Scientist: The target is the lysozyme inhibitor LprI-like N-terminal domain-containing protein.
Target sequence: MTHVGVFALYIGFKTWQPTIALVSCLILPVAATAQSSTEDEYAARFGKCMDASGGVTVEILNCIADEIATQDALLNGAYSDARRDLSEERQQVLLNAQRHWINYRDVNCDFYANIGGTLAQIASNECFLRETAERAAELENMVGW
Starting binder: MSLEELKELAKGSSLARFFVRQLELVLEDADDPDSPEIREYSERQAERIIKAVENAPPDYDAQ

Backbone model:
């Protein structure tokens, strides 16, 4: 059983193109990440703030609120950059997509706010931050493509 | 600025609307605190959220 499984994998790569087996392994790790330098800066800045919070709820929420403001500014800049070279028709498509995304974020993050208490505050704020940061990065990837 | 004034301001900004929602939740905790520490925490948090509402930029629809 184990000999047959290992043998079949080995033969498949060797008979077609031996380099394909090696390339396939290399491709998988590369395709696993789509991170930008902006996301690395977010993780470092937010991590420093969270470390300084000492686990105090109000300081945690302040870290999240400050980072939300930063990510919102990045999102607005990326949206403006992404639309700048688009035709008028494609600008309308992007605007409509952005309106739907805003509605999705608001409804999705309000779900967490309805569980009540301090946990709801943290969960809804983290939801809003996560969604905003991910959309900002997505919009940045749209610039020049 | 009153909650009603903040809600009016927030009509033009989805970011502001999010923070107004957070303010409402915090004020509910301040209105029924289990201790003086919870009231003080909630009031301090409300002050910070109010500033976030006031600083929020307008939505893309205003372009």
């Amino acid at each position: 059983m184990t000999h047959v499984g290992v043998f079949a994998l080995y033969i498949g790569f060797k008979t077609w193109q031996p380099t394909i087996a090696l390339v396939s392994c290399l491709i998988l790790p590369v395709a696993a990440t789509a991170q930008s330098s902006t996301e690395d800066e977010y993780a470092a800045r937010f991590g420093k703030c969270m470390d300084a919070s000492g686990g105090v709820t109000v300081e945690i929420l302040n870290c999240i609120a400050d980072e939300i403001a930063t990510q919102d500014a990045l999102l607005n800049g990326a949206y403006s950059d992404a639309r700048r070279d688009l035709s008028e028709e494609r600008q309308q498509v992007l605007l409509n997509a952005q309106r739907h995304w805003i509605n999705y974020r608001d409804v999705n993050c309000d779900f967490y706010a309805n569980i009540g208490g301090t946990l709801a505050q943290i969960a809804s704020n983290e939801c809003f931050l996560r969604e905003t940061a991910e959309r900002a990065a997505e919009l940045e990837n749209m610039v020049g493509w | 600025m009153s909650l009603e004034e903040l809600k009016e301001l927030a009509k033009g900004s989805s970011l502001a609307r999010f923070f107004v929602r957070q303010l409402e939740l915090v004020l509910e905790d301040a209105d029924d605190p289990d201790s003086p520490e919870i009231r003080e925490y909630s009031e301090r948090q409300a002050e910070r959220i109010i500033k976030a509402v006031e600083n929020a930029p307008p939505d893309y629809d205003a372009q």
The structures and the binding outcomes here are all computed; none has been measured in a laboratory. The first mutant pairs two swaps in the binder: R to Y at position 21 and Y to I at position 60. R21, in helix 2, forms a salt bridge with the target's D110 and an H-bond to its N114. Y60, in the C-terminal loop, lies against the target's L75, N76, Y79 and Q98. Do these swaps favour or disfavour binding?

Colleague: They are predicted to disfavour it, so the starting binder remains the current lead. The new side chains have no reliably predicted placement, so their contacts can't be read. A likely factor is the loss of R21's positive charge beside D110, but the loss of Y60's ring came with it, and the two can't be separated.

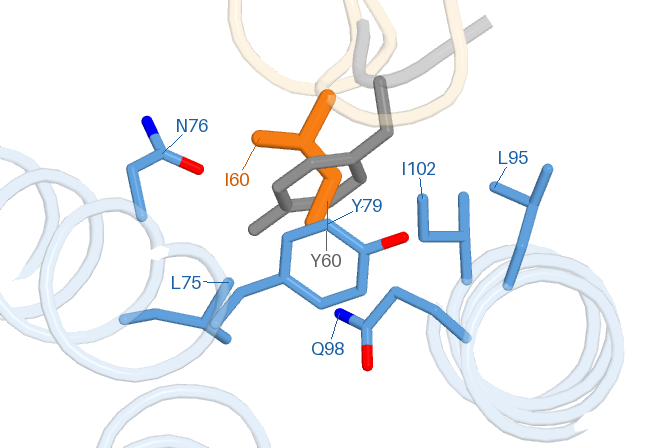
Y to I at position 60, with the old side chain in gray, the new one in orange and the target's L75, N76, Y79, L95, Q98 and I102 in blue. Each close-up shows one of several predicted models, with close polar atoms joined by dashes; the text goes by what most predictions agree on, which may be fewer bonds.

Scientist: Next, S to T at position 14 together with L to D at position 25, both in helix 2. S14 H-bonds to the target's R105, and L25 sits against its A113. Would this make the binder better?

Colleague: Probably not; it is predicted to be worse, and the lead stays as it was. Again the modelled placement is too uncertain to read new contacts. Putting a charged aspartate where a greasy leucine met an alanine is a plausible cause, though the threonine could also contribute.

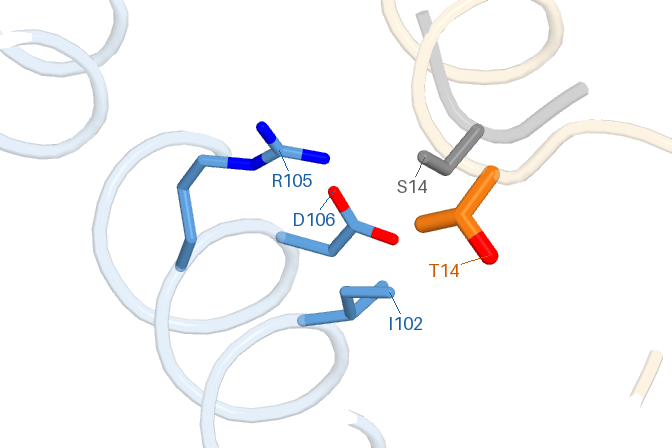
S to T at position 14, with the target's I102, R105 and D106.

Scientist: Now a single swap, R to Q at position 48 in helix 3. R48 makes a salt bridge with the target's E59, and it also H-bonds to N62 and rests on it. Is the binder improved by this?

Colleague: It appears not; predicted binding hardly changes, and R48 stays in the lead. Q48 only grazes N62. Since glutamine has no charge to pair with E59, that salt bridge was perhaps worth little in this pose.

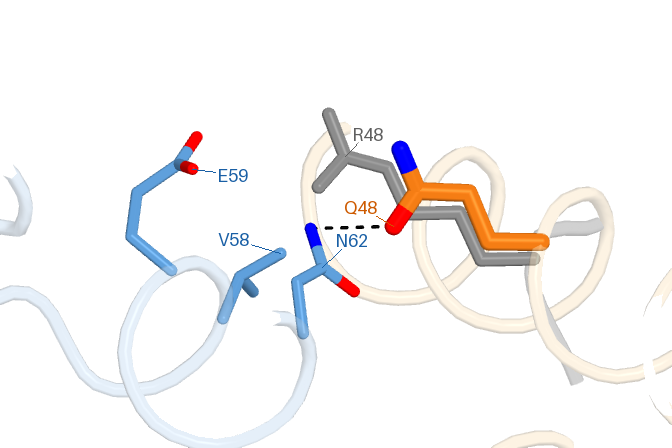
R to Q at position 48, with the target's V58, E59 and N62.

Scientist: Same position, same starting residue, but R to K. Would that tighten or loosen the grip on the target?

Colleague: Tighten it, by a large predicted margin. This mutant becomes the current lead, so K48 is carried forward. K48 now pairs with the target's D66 instead of E59, and the whole binder settles a little differently. S14 H-bonds to D106, L25 reaches Q121 and Y41 reaches E59, while R21 loses its bridge to D110 and Y60 its contact with N76. Lysine keeps the positive charge that D66 can attract, which may help, but the shift in pose means the new salt bridge can't take all the credit.

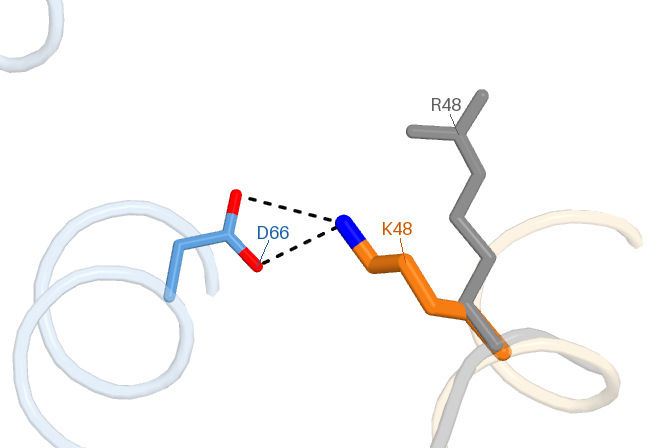
R to K at position 48, the old binder laid onto the new pose, with the target's D66.

Scientist: On that lead, V to A at position 26 in helix 2 and A to S at position 62 in the C-terminal loop. V26 lightly brushes the target's V58 and N62, and A62 brushes R99. Do the swaps favour or disfavour binding?

Colleague: They are predicted to favour it strongly, and both A26 and S62 are carried forward in a new lead. Yet neither new residue does much itself: A26 brushes Q121, and S62 holds no lasting contact. The binder shifts again. R21 regains its salt bridge with D110, and R44 now bridges E59 and rests on N62. In exchange, S14 and R17 let go of D106, and F18 leaves I68. The direct contacts of the two swaps don't explain so large a gain, and nothing here says which swap matters.

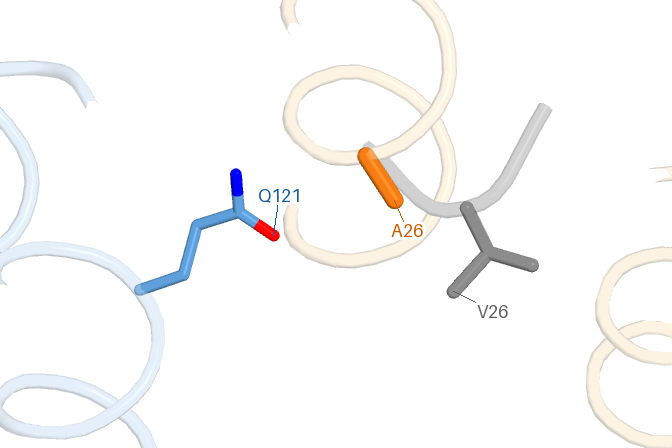
V to A at position 26, the old binder laid onto the new pose, with the target's Q121.

Scientist: Then F to P at position 18 with L to M at position 25, both in helix 2. F18 sits against the target's N125 and F128, and L25 against Q121. Would this make the binder better?

Colleague: Probably not; it is predicted to be far worse, and the lead stands. P18 touches R105 and F128, and M25 spreads over A113, A120, Q121 and S124. Nearby, L15 loses F128, Q22 loses its H-bond to N125, and the binder's R17 ends up close to R105, which has the same charge. Proline fits poorly within a helix, which probably hurts, though the methionine changed at the same time.

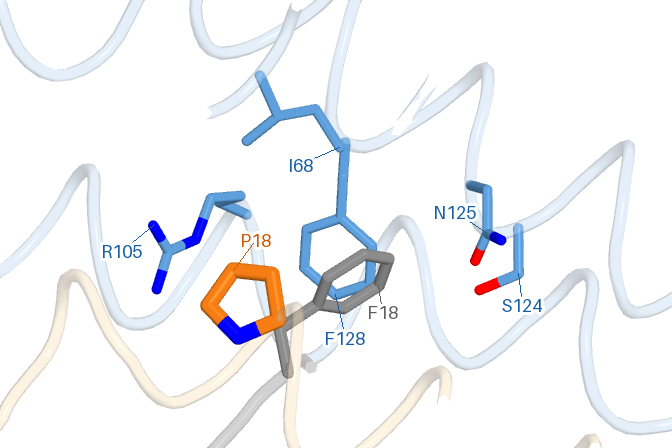
F to P at position 18, with the target's I68, R105, S124, N125 and F128.

Scientist: Next, S to E at position 14 and K to Y at position 48. S14 H-bonds to the target's R105. K48 bridges D66, H-bonds to N62 and lies along A65 and D66. Is the binder improved?

Colleague: It appears not; predicted binding worsens greatly, and the lead keeps S14 and K48. E14 rests on I102 but sits near D106, another acid. Y48 still lies along A65 and D66 and H-bonds to D66, but it has no charge to form the salt bridge. Repulsion between E14 and D106 is one likely cost; the pair of swaps can't be untangled.

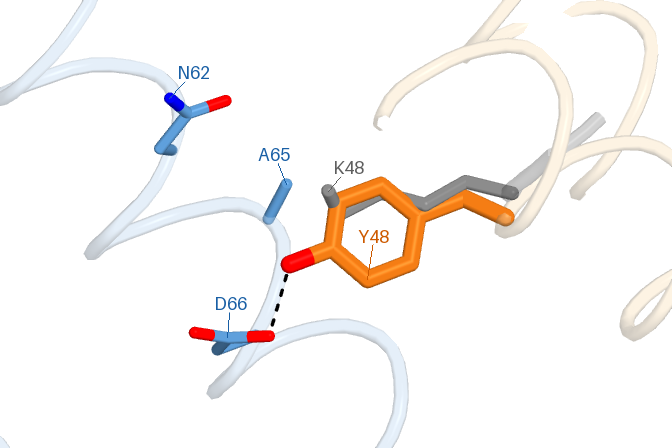
K to Y at position 48, with the target's N62, A65 and D66.

Scientist: R to K at position 21, with N to D at position 55 in helix 3. R21 bridges the target's D110, while N55 just brushes N76. Tighter or looser?

Colleague: Neither, likely; the prediction is about level, and the lead is unchanged. K21 keeps the salt bridge with D110, and D55 brushes N76 as before. Either basic residue can pair with D110, which fits the flat result.

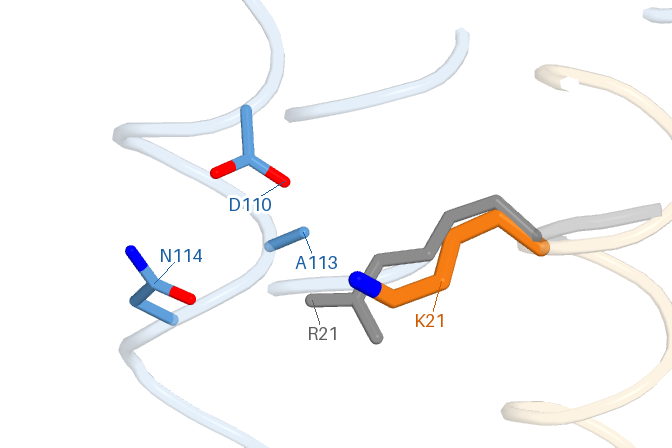
R to K at position 21, with the target's D110, A113 and N114.

Scientist: D to N at position 61, in the C-terminal loop. D61 has only a slight contact with the target's I102. Does the swap favour or disfavour binding?

Colleague: It is predicted to do neither, and D61 stays. N61 has no lasting contact with the target. There was little contact to lose, which probably explains the result.

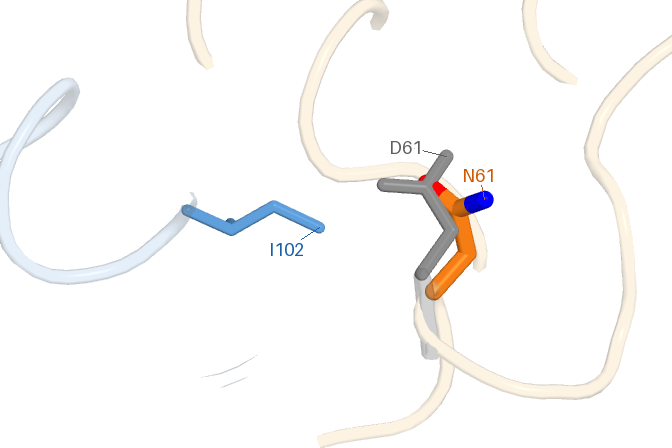
D to N at position 61, with the target's I102.

Scientist: D to E at position 29, near the end of helix 2. D29 sits against the target's G117 and H-bonds to T118. Would glutamate make the binder better?

Colleague: Probably not; it is predicted to be about the same, so D29 stays. E29 still meets G117 but loses the H-bond to T118, which suggests that this bond adds little.

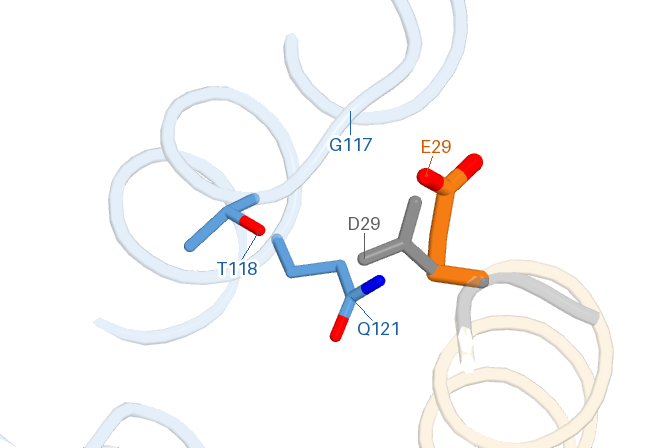
D to E at position 29, with the target's G117, T118 and Q121.

Scientist: Now F to Q at position 18 and P to Y at position 57. F18 lies against the target's N125 and F128, and P57, in the loop, against N76. Is the binder improved?

Colleague: It appears not; binding is predicted to be far worse, and the lead holds. The binder takes up a different pose altogether. Q18 H-bonds to Q121 and N125, while Y57 meets I102 and D106 and H-bonds to D106. Glutamine can't replace the greasy ring that met F128, a likely part of the loss, but Y57 may share the blame.

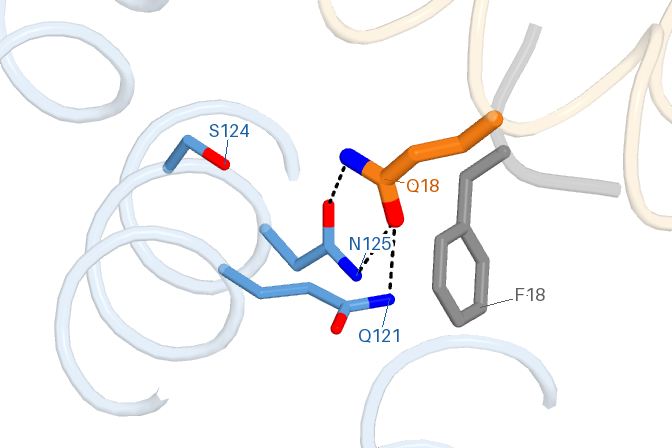
F to Q at position 18, the old binder laid onto the new pose, with the target's Q121, S124 and N125.

Scientist: N to T at position 55, where N55 brushes the target's N76. Does that tighten or loosen the grip?

Colleague: Neither, by prediction, and N55 stays. T55 brushes N76 just as lightly, so the position seems to lie at the edge of the interface.

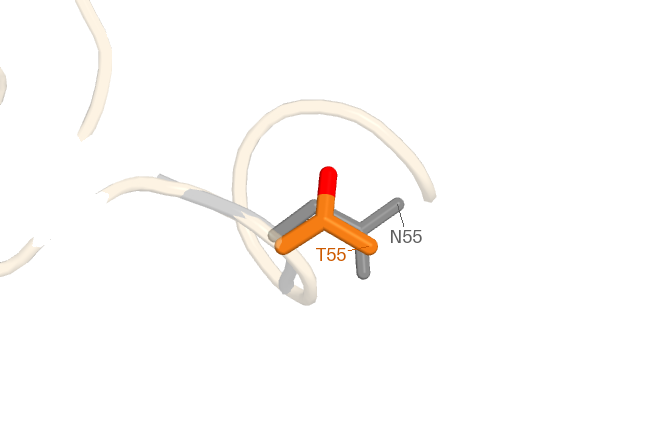
N to T at position 55, where no target residue is close enough to be drawn.

Scientist: F to L at position 18 and K to E at position 48. F18 has the target's N125 and F128, and K48 has its salt bridge with D66 plus contacts with N62 and A65. Do these favour or disfavour binding?

Colleague: They are predicted to disfavour it strongly, and neither is kept. L18 touches I68 and F128. E48 sits beside D66, acid against acid, which is the likeliest problem, though leucine also gives up the ring. R44 swings its salt bridge from E59 to D66, and L15 trades F128 for A69.

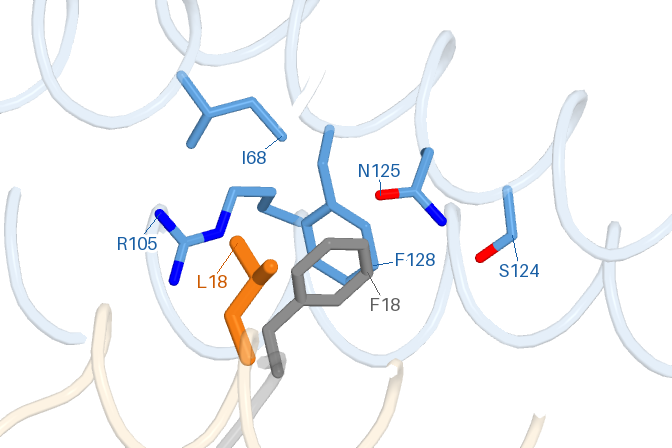
F to L at position 18, with the target's I68, R105, S124, N125 and F128.

Scientist: Two tyrosines next: Y to F at positions 41 and 60. Y41, in helix 3, rests on the target's V58 and L61. Y60 H-bonds to N76 and lies against Y79, L95, Q98 and I102. Would this make the binder better?

Colleague: Probably not; it is predicted to be unchanged, and both tyrosines stay. F41 keeps V58 and L61 and adds N62. F60 loses the H-bond but still covers L75, Y79, Q98 and I102. The aromatic rings probably matter more here than the hydroxyls.

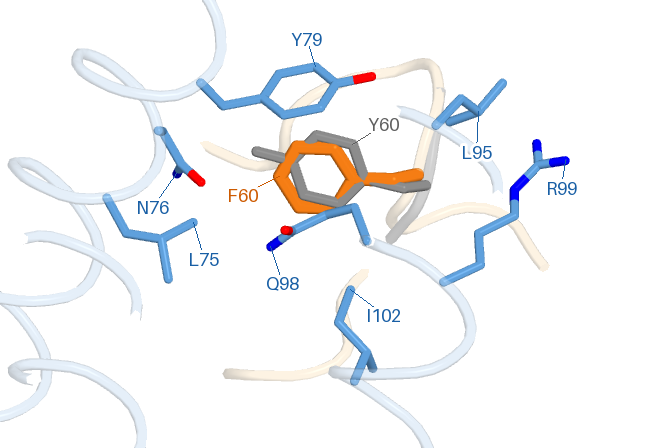
Y to F at position 60, with the target's L75, N76, Y79, L95, Q98, R99 and I102.

Scientist: F to I at position 18, with R to L at position 44 in helix 3. F18 meets the target's N125 and F128; R44 bridges E59 and rests on N62. Is the binder improved?

Colleague: It appears not; predicted binding drops a long way, and the lead keeps F18 and R44. I18 reaches only F128, L44 merely grazes N62, and L15 loses F128. Isoleucine has no ring and leucine no charge, so either swap could be costly.

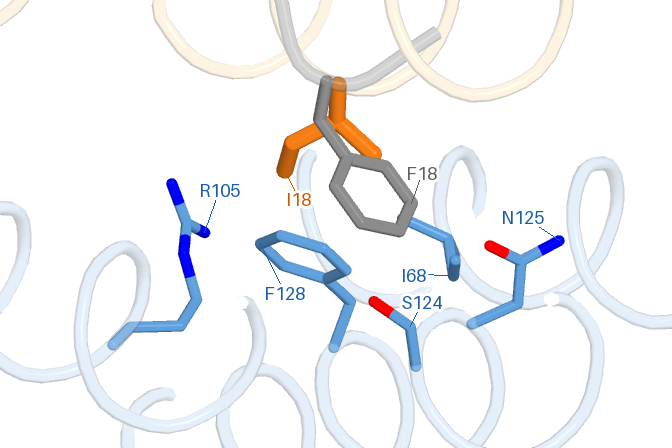
F to I at position 18, with the target's I68, R105, S124, N125 and F128.

Scientist: D to N at position 29 and K to R at position 48. D29 sits against the target's G117 and H-bonds to T118; K48 bridges D66, H-bonds to N62 and lies along A65. Tighter or looser?

Colleague: Tighter, by a plain predicted margin, so N29 and R48 both enter the lead. N29 stays against G117, H-bonds to its backbone and also H-bonds to Q121. R48 keeps the D66 salt bridge and the N62 H-bond. R44 moves its salt bridge from E59 to D66, and Q22 gains H-bonds to Q121. The extra H-bonds of N29 may help, but no mutant tests it apart from R48.

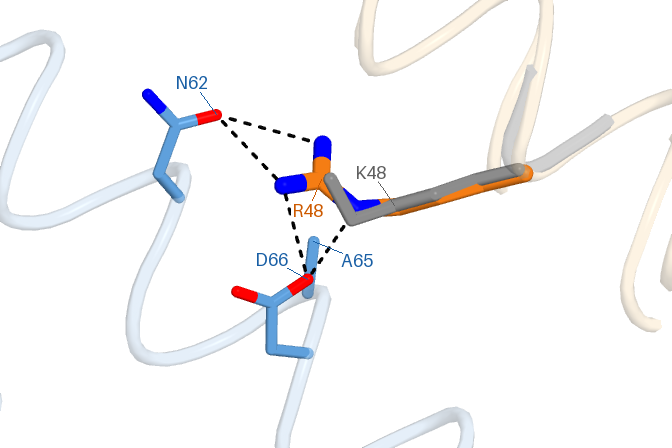
K to R at position 48, with the target's N62, A65 and D66.

Scientist: Which design comes out best overall, and how does it differ from the start?

Colleague: This one, predicted to bind far better than the starting binder. It differs by three swaps, V26A, D29N and A62S in shorthand; position 48 went from R to K and back to R, now facing D66 rather than E59.
Final binder: MSLEELKELAKGSSLARFFVRQLELALENADDPDSPEIREYSERQAERIIKAVENAPPDYDSQ

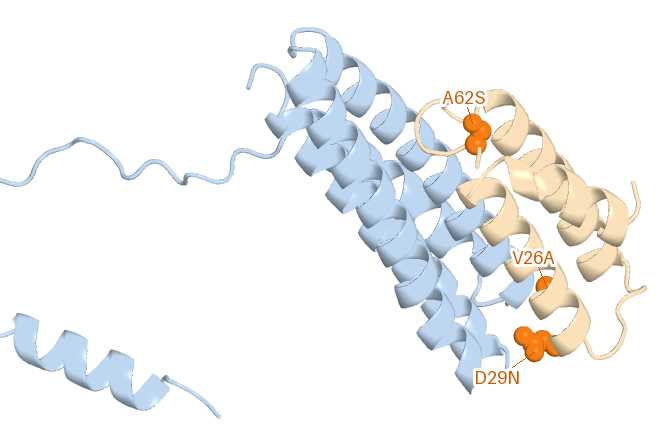
The whole final complex, target in pale blue and binder in pale orange, with the side chains that differ from the start as orange spheres.

Scientist: So what does this target want from a binder?

Colleague: The predictions favor a large aromatic at position 18, against the target's N125 and F128. Proline, glutamine, leucine and isoleucine all came out far worse there, though always alongside a second swap. Position 48 favors a basic residue that reaches D66; the mutants with tyrosine or glutamate there did badly, again in company. Position 21 wants a positive charge for D110, and lysine serves as well as arginine. Positions 41 and 60 want aromatic rings, with or without the hydroxyl.

At position 29, asparagine is promising but not proven on its own, and the benefit of A26 and S62 is shared and unexplained. Positions 55 and 61 tolerate the changes tried. The things to avoid are acids near the target's D66 and D106, and proline inside helix 2.